# Mutating a minibinder against a dynein motor fragment

The target comes from the ATP-binding motor region of a eukaryotic dynein heavy chain. Its binding site combines helical surfaces with a neighbouring loop and strand.

Target sequence: MGLNGRLVITPLTSRIYLTLTQALSMHLGGALTGPAGAGKTETIKDLAKAFGLFCVVTHCTEDMDTITLGKMISGLAKCGFWGCFDGFNRVDASVLSVVSSQIQAIRNALTLHFKMFQFEGQQIGLDDHMGIFITMNPREERRPELPESVKVFFRPVVVVTPDVQQICEIVLFSQGFLKAKVNLYCHF

Starting binder, 93 residues: LSRLRLKFYFKNDPEGIRGAERALREVERELASGRYSVRVRVVPADDLPDYPAADVVIEAKERPMSQEEAQSILNRANRISKKNGGLTVNVVR

The two are predicted to dock like this:
Amino acid sequence: MGLNGRLVITPLTSRIYLTLTQALSMHLGGALTGPAGAGKTETIKDLAKAFGLFCVVTHCTEDMDTITLGKMISGLAKCGFWGCFDGFNRVDASVLSVVSSQIQAIRNALTLHFKMFQFEGQQIGLDDHMGIFITMNPREERRPELPESVKVFFRPVVVVTPDVQQICEIVLFSQGFLKAKVNLYCHF
Amino acid sequence: LSRLRLKFYFKNDPEGIRGAERALREVERELASGRYSVRVRVVPADDLPDYPAADVVIEAKERPMSQEEAQSILNRANRISKKNGGLTVNVVR
């Protein structure tokens, strides 16, 4: 581990941050797509840290149901946390349909500046610092695309894996990892 | 809250456009009353650029609407949207 446990900051990372920040200002979430190890989850966690916000990571499975996801989403709304749902395309389409209605309720309450709103038949609190992010690996198991009713709530972002040789060049220069031209490999 | 501005979003295909037209007619019929005036039009979506939208403005006539009234209008708008193949109904500023 030659990078002291931190992600390398690159021009691509800066563009991702700008895109996600713009999405948040529109009360949208972020949808990061890319292969395993591309730093999707770490990018979301690092951005949350830059805002002083806590990010809860959840690994999605095929057997997740609406009750479980609803409790997680309502907790994010109440506490003002960010949620990162890794492998969101693993969740069954019928469950995703309900989740889209949950996200819609939150988005509309945020736009109207409600401090309390109806969520799944209950009146709950809303902290406007909350955020919802999802990650997907498009090569994993050829799962169906997300329903359109879900996609409208997320700004899509594609993340690529840094080239191993480019990472080695960053380490060898020793001047600080922020000077590296990593994005040349990511723009193919 | 004296005004509620909604955008109804539909897929950008002939079925979605027909759905938007049906939804607009139903919104005017169901929501316009002595309590609310309703103005509708189809506009290009500016916050979801791949989706056509119907822009709906609902104004309270005598007194501002409560949060409960706004939520009731949103619930009814959601039902009209789903009935006509809509993707979502968003509140806009």

All structures and outcomes here come from computation, with no experimental measurement. Each round mutates the incumbent, the best design so far, and is compared with it.

## Round 1: T88→P

Problem: What does T88→P do in the binder's C-terminal loop?

Solution: Predicted affinity falls sharply. T88 hydrogen-bonds to target Q104 and rests against target V152, while the variant has no reliable placement. Proline removes the hydroxyl and restricts the backbone, and that restriction may be the greater cost. The starting design stays.

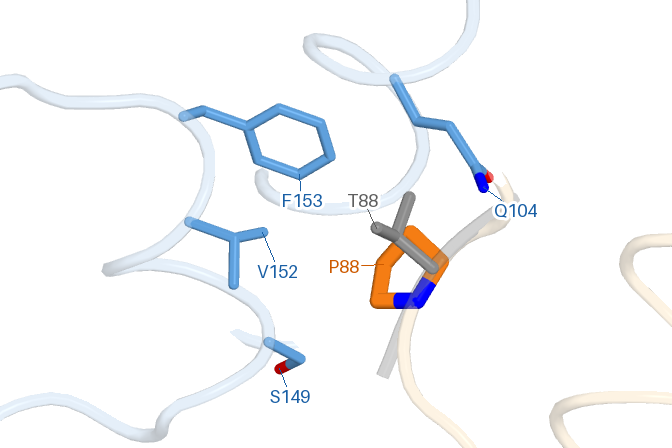
T88→P near target Q104, S149, V152 and F153, with the old side chain gray, the new one orange and target residues blue. These views use one predicted model apiece and draw its polar contacts as dashes; some don't hold up in repeat predictions, and the text doesn't count them.

## Round 2: Q67→Y, N78→S

Problem: How does the binder's second helix take Q67→Y and N78→S?

Solution: The pair lowers predicted affinity and is dropped. Q67 lies against target F114 and hydrogen-bonds to the target's M116 backbone, while N78 bonds to target Q104. No dependable complex emerges, perhaps because bulky tyrosine or short serine cannot reproduce those amide bonds.

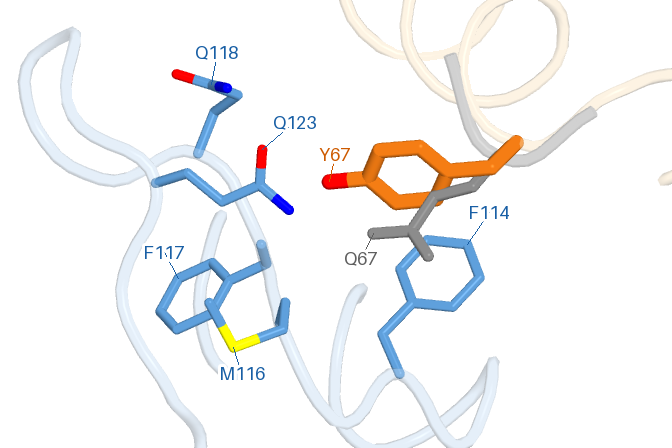
Q67→Y near target F114, M116, F117 and Q118.

## Round 3: R93→M

Problem: What follows from R93→M at the binder's last residue?

Solution: Predicted affinity is about unchanged, so the incumbent stays. Arginine has no lasting target contact here, while methionine leans on target T111. A contact at a mobile chain end may be worth little.

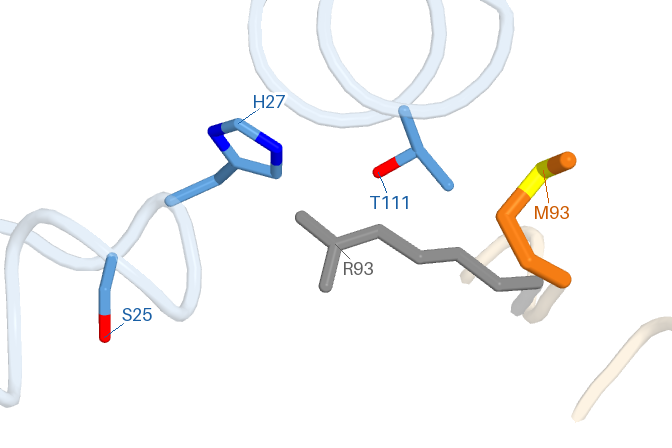
R93→M near target S25, H27 and T111.

## Round 4: L1→E, D47→W

Problem: How do the loop mutations L1→E and D47→W fare?

Solution: Predicted affinity drops steeply, and neither is kept. L1 touches target L112, and D47 forms a salt bridge with target R107. The variant cannot be placed with confidence. Either a charge beside leucine or the loss of arginine's acidic partner could be responsible.

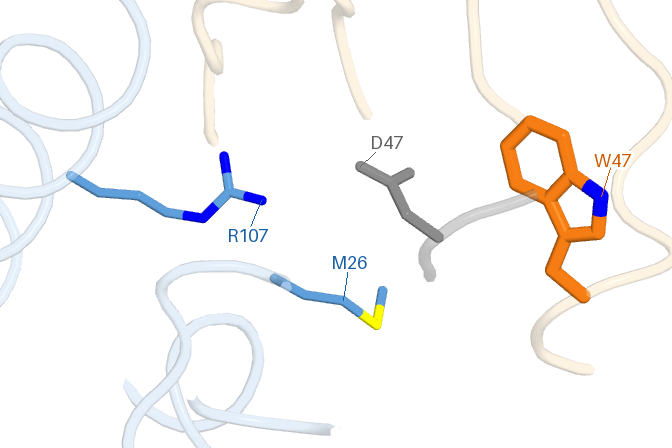
D47→W overlaid on the earlier pose, near target M26 and R107.

## Round 5: A70→I

Problem: What comes of A70→I in the second helix?

Solution: Predicted affinity rises, making this the incumbent. Alanine only grazes target F114, whereas isoleucine packs against it. The larger hydrophobic side chain probably covers the aromatic ring better, outweighing the loosened contact between binder L4 and target L112.

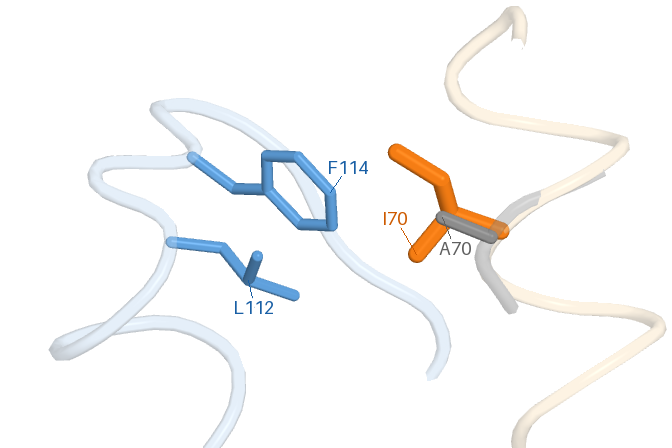
A70→I near target L112 and F114.

## Round 6: L24→A, E68→D, V91→P

Problem: What happens when the helix mutations L24→A and E68→D join V91→P in the C-terminal loop?

Solution: A large fall in predicted affinity leaves the incumbent in place. L24 and E68 make no steady target contact, but V91 nestles against target N108, T111 and L112, and its backbone bonds to that asparagine. The variant's position is uncertain. Proline may disrupt this anchor, though the helix changes could also unsettle the fold.

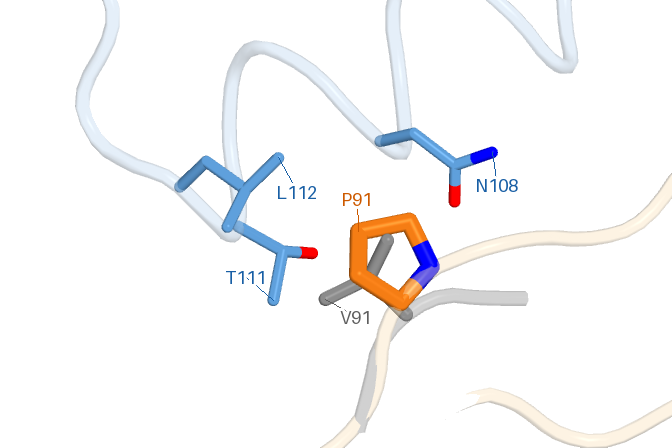
V91→P overlaid on the earlier pose, near target N108, T111 and L112.

## Round 7: N90→D

Problem: What does adding a negative charge to that loop with N90→D do?

Solution: Predicted affinity falls heavily, so N90 stays. Asparagine brushes target R107, N108 and F153. Aspartate gains a salt bridge with target R107, and binder R93 settles against target T111. These gains do not explain the loss, though stripping water from the charge might cost more than they repay.

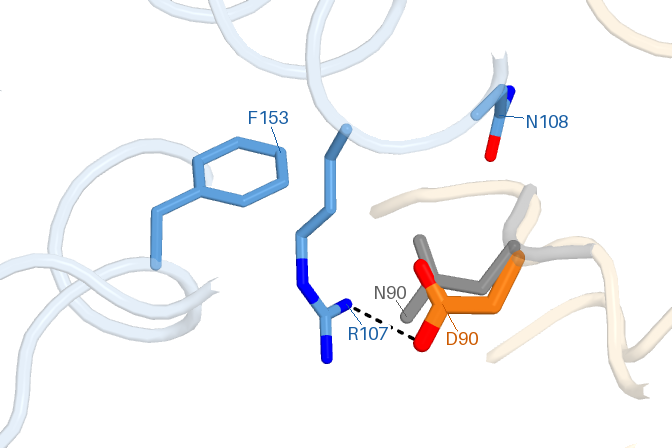
N90→D near target R107, N108 and F153.

## Round 8: L4→Y, L87→F, R93→N

Problem: How does L4→Y in the first strand combine with L87→F and R93→N in the C-terminal loop?

Solution: Predicted affinity is far lower, and all three are discarded. L4 skims target L112, L87 sits against target E148 and S149, and R93 here touches and bonds to target H113. No trustworthy arrangement replaces these contacts. Aromatic crowding or the shorter reach of asparagine might contribute.

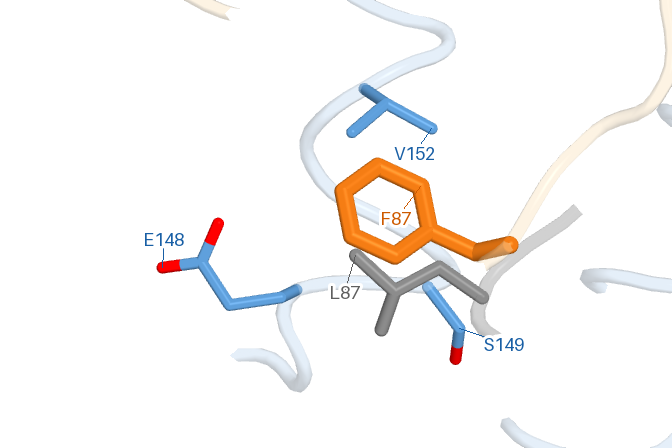
L87→F near target E148, S149 and V152.

## Round 9: F8→L, L48→M, T88→A

Problem: What results from F8→L in the first strand, with L48→M and T88→A in loops?

Solution: Predicted affinity rises greatly, and all three enter the incumbent. L48 hardly reaches target V152, but flexible M48 packs against target M26, L28 and R155. A88 trades threonine's contacts with target Q104 and V152 for packing against target F153. Position 8 stays off the interface. Better nonpolar fit is plausible, but no single mutation can take the credit.

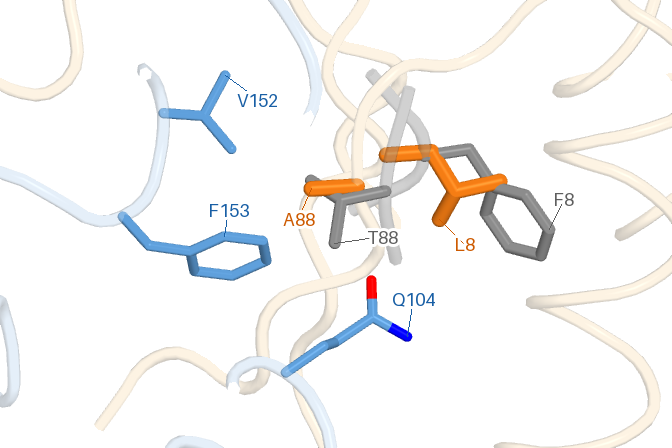
T88→A and F8→L, with target Q104, V152 and F153.

## Round 10: V89→P

Problem: How does the C-terminal loop respond to V89→P?

Solution: Predicted affinity plunges, and the incumbent stands. The V89 backbone hydrogen-bonds to target Q104 and N108, whereas the variant finds no convincing pose. Proline lacks an amide hydrogen, so it probably forfeits a bond that this design cannot make up for.

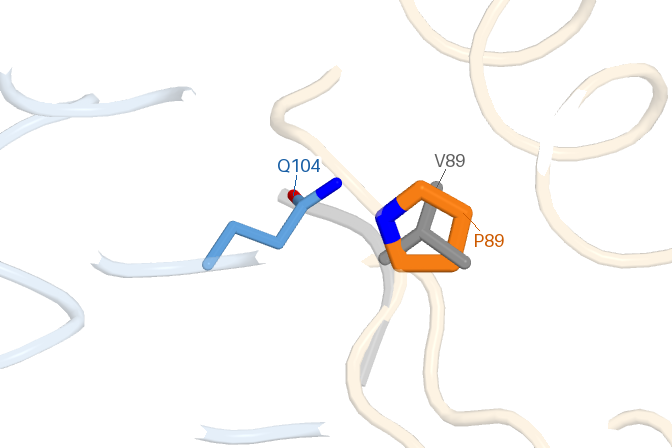
V89→P overlaid on the earlier pose, near target Q104.

## Round 11: R93→F

Problem: What does an aromatic chain end, R93→F, bring?

Solution: Predicted affinity falls, so arginine remains. R93 is in only light contact with target T111, and phenylalanine packs against it. The closer contact does not account for the decline, though a rigid ring may suit this spot less than flexible arginine or methionine.

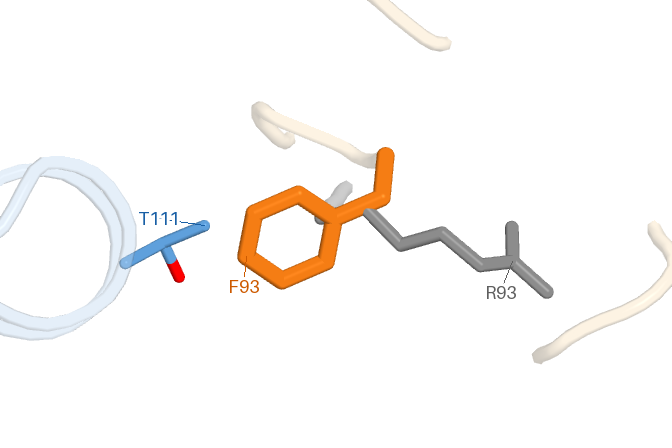
R93→F near target T111.

## Round 12: K82→H

Problem: What is the effect of K82→H in the second helix?

Solution: Predicted affinity holds roughly level, and the incumbent is retained. Histidine loses lysine's faint contact with target S101, while binder M48 picks up target V152. Both changes may be minor, or they may cancel.

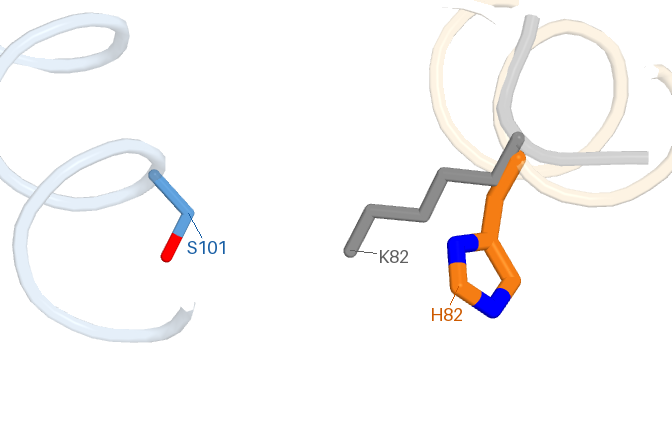
K82→H near target S101.

## Round 13: Q67→K, R93→K

Problem: How do two lysines fare, Q67→K in the second helix and R93→K at the chain end?

Solution: They reduce predicted affinity severely and are set aside. The variant has no well-defined placement. R93 merely grazes target T111, so suspicion falls on replacing Q67, which packs against target F114 and bonds to the target's M116 backbone. Charged lysine may be a poor substitute for that amide.

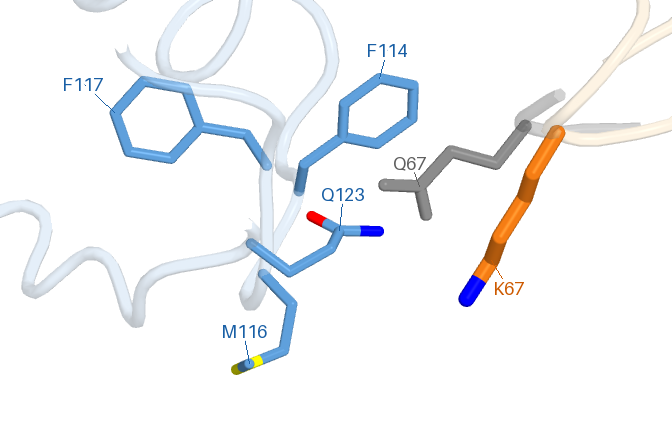
Q67→K overlaid on the earlier pose, near target F114, M116, F117 and Q123.

## Round 14: P52→V, V89→P

Problem: What happens with P52→V in the third strand and V89→P in the C-terminal loop?

Solution: Predicted affinity rises, and the pair is carried forward. The binder shifts, with P89 keeping the backbone bond to target N108 but not to target Q104. Binder M48, K82 and A88 gain contacts, the first with target V152 and the others with target S101. Binder Y51 releases target E148 and V152, and N78 loses its bond to target Q104.

V89→P alone is harmful in this same incumbent, so P52→V makes the difference despite having no steady target contact. It may let the fold adjust to accommodate P89.

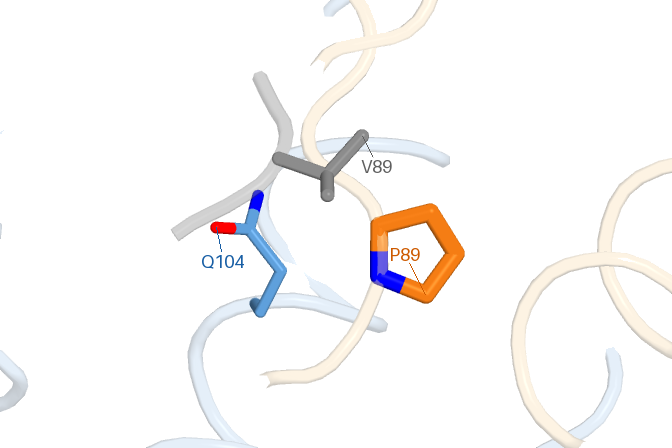
V89→P near target Q104.

## Round 15: N75→G, R93→Y

Problem: Where do N75→G in the second helix and the terminal R93→Y lead?

Solution: Predicted affinity sinks far below that of the incumbent, which stays. Like arginine in this pose, tyrosine packs against target T111 and bonds to its backbone. Glycine loses only a glancing contact with target Q118. The contacts explain little, but glycine may destabilize the helix.

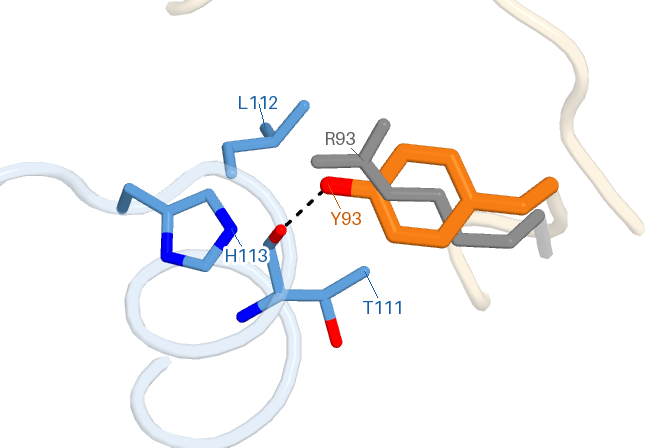
R93→Y near target T111, L112 and H113.

## Round 16: L4→I, K82→S, N90→M

Problem: What do L4→I, K82→S and N90→M do across strand, helix and loop?

Solution: The fall in predicted affinity is large, and none is adopted. I4 loses a marginal contact with target L112, and S82 loses lysine's hydrogen bond to target S101. M90 still lies against target Q104 but no longer bonds to it. The missing polar interactions are a likely cause.

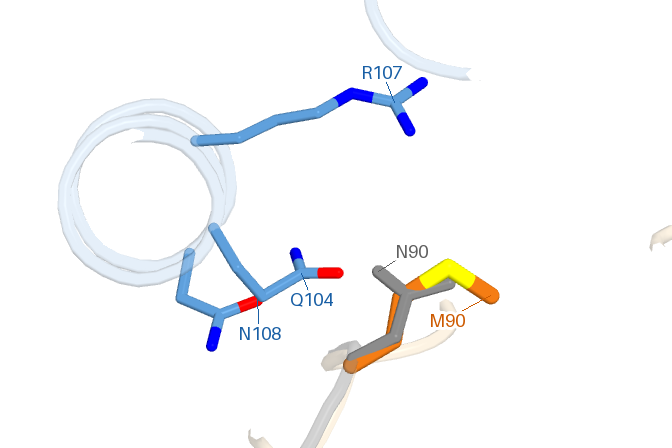
N90→M near target Q104, R107 and N108.

## Round 17: P89→L, N90→G

Problem: How do the adjacent loop mutations P89→L and N90→G play out?

Solution: Predicted affinity falls steeply, leaving the incumbent unchanged. L89 restores the backbone bond to target Q104, and binder Y51 and N78 regain their earlier contacts. However, G90 gives up asparagine's hold on target Q104, L87 leaves target S149, and A88 leaves target S101 and Q104. The restored bonds apparently cannot offset a looser, less well packed loop.

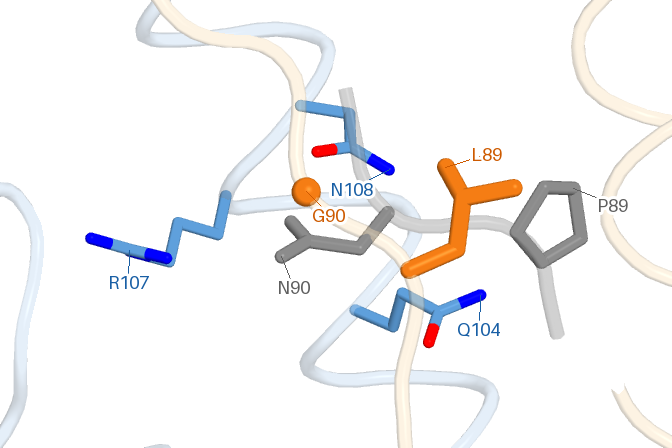
P89→L and N90→G near target Q104, R107 and N108.

## Round 18: P49→F, Q67→N, A88→I

Problem: What comes of P49→F and A88→I in loops, with Q67→N in the second helix?

Solution: Predicted affinity drops sharply, and the set is rejected. P49 touches target E148, Q67 engages target F114 and M116, and A88 fits against target S101 and Q104. The variant cannot be positioned reliably. The bulkier residues may clash, or asparagine may fall short of glutamine's reach.

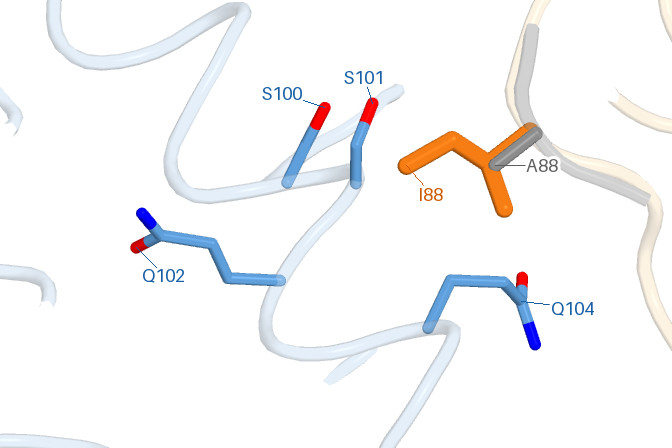
A88→I overlaid on the earlier pose, near target S100, S101, Q102 and Q104.

## The final design

The best design comes from round 14 and carries F8→L, L48→M, P52→V, A70→I, T88→A and V89→P. Its predicted affinity is far above that of the start, and its interface is modelled with confidence.

Final sequence: LSRLRLKLYFKNDPEGIRGAERALREVERELASGRYSVRVRVVPADDMPDYVAADVVIEAKERPMSQEEIQSILNRANRISKKNGGLAPNVVR

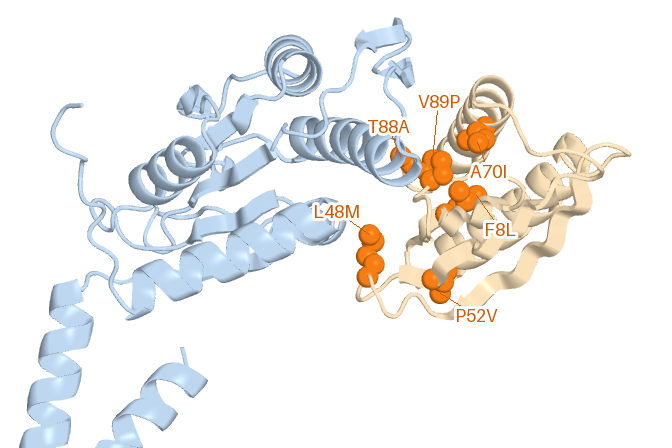
The final complex, with the target pale blue, the binder pale orange and side chains changed from the start as orange spheres.

## What does this target want from a binder?

The predictions favor a helix and a C-terminal loop working together. On the helix, hydrophobic I70 covers target F114, the Q67 amide reaches the target's M116 backbone, Q71 meets target Q118, and long, polar K82 bonds to target S101.

In the loop, they favor aliphatic L87 against target S149, small A88, and a neutral amide at 90 for target Q104. The backbones of P89 and V91 bond to target N108, with proline tolerated at 89 only alongside V52. V91 also covers target L112, and flexible R93 reaches target T111. In another loop, nonpolar M48 and P49 meet target V152 and E148.

The predictions disfavor proline at binder position 88, aspartate at 90 and phenylalanine at 93. Replacing Q67 or D47, or putting proline at 91, also looks risky, although that evidence comes only from combined mutations.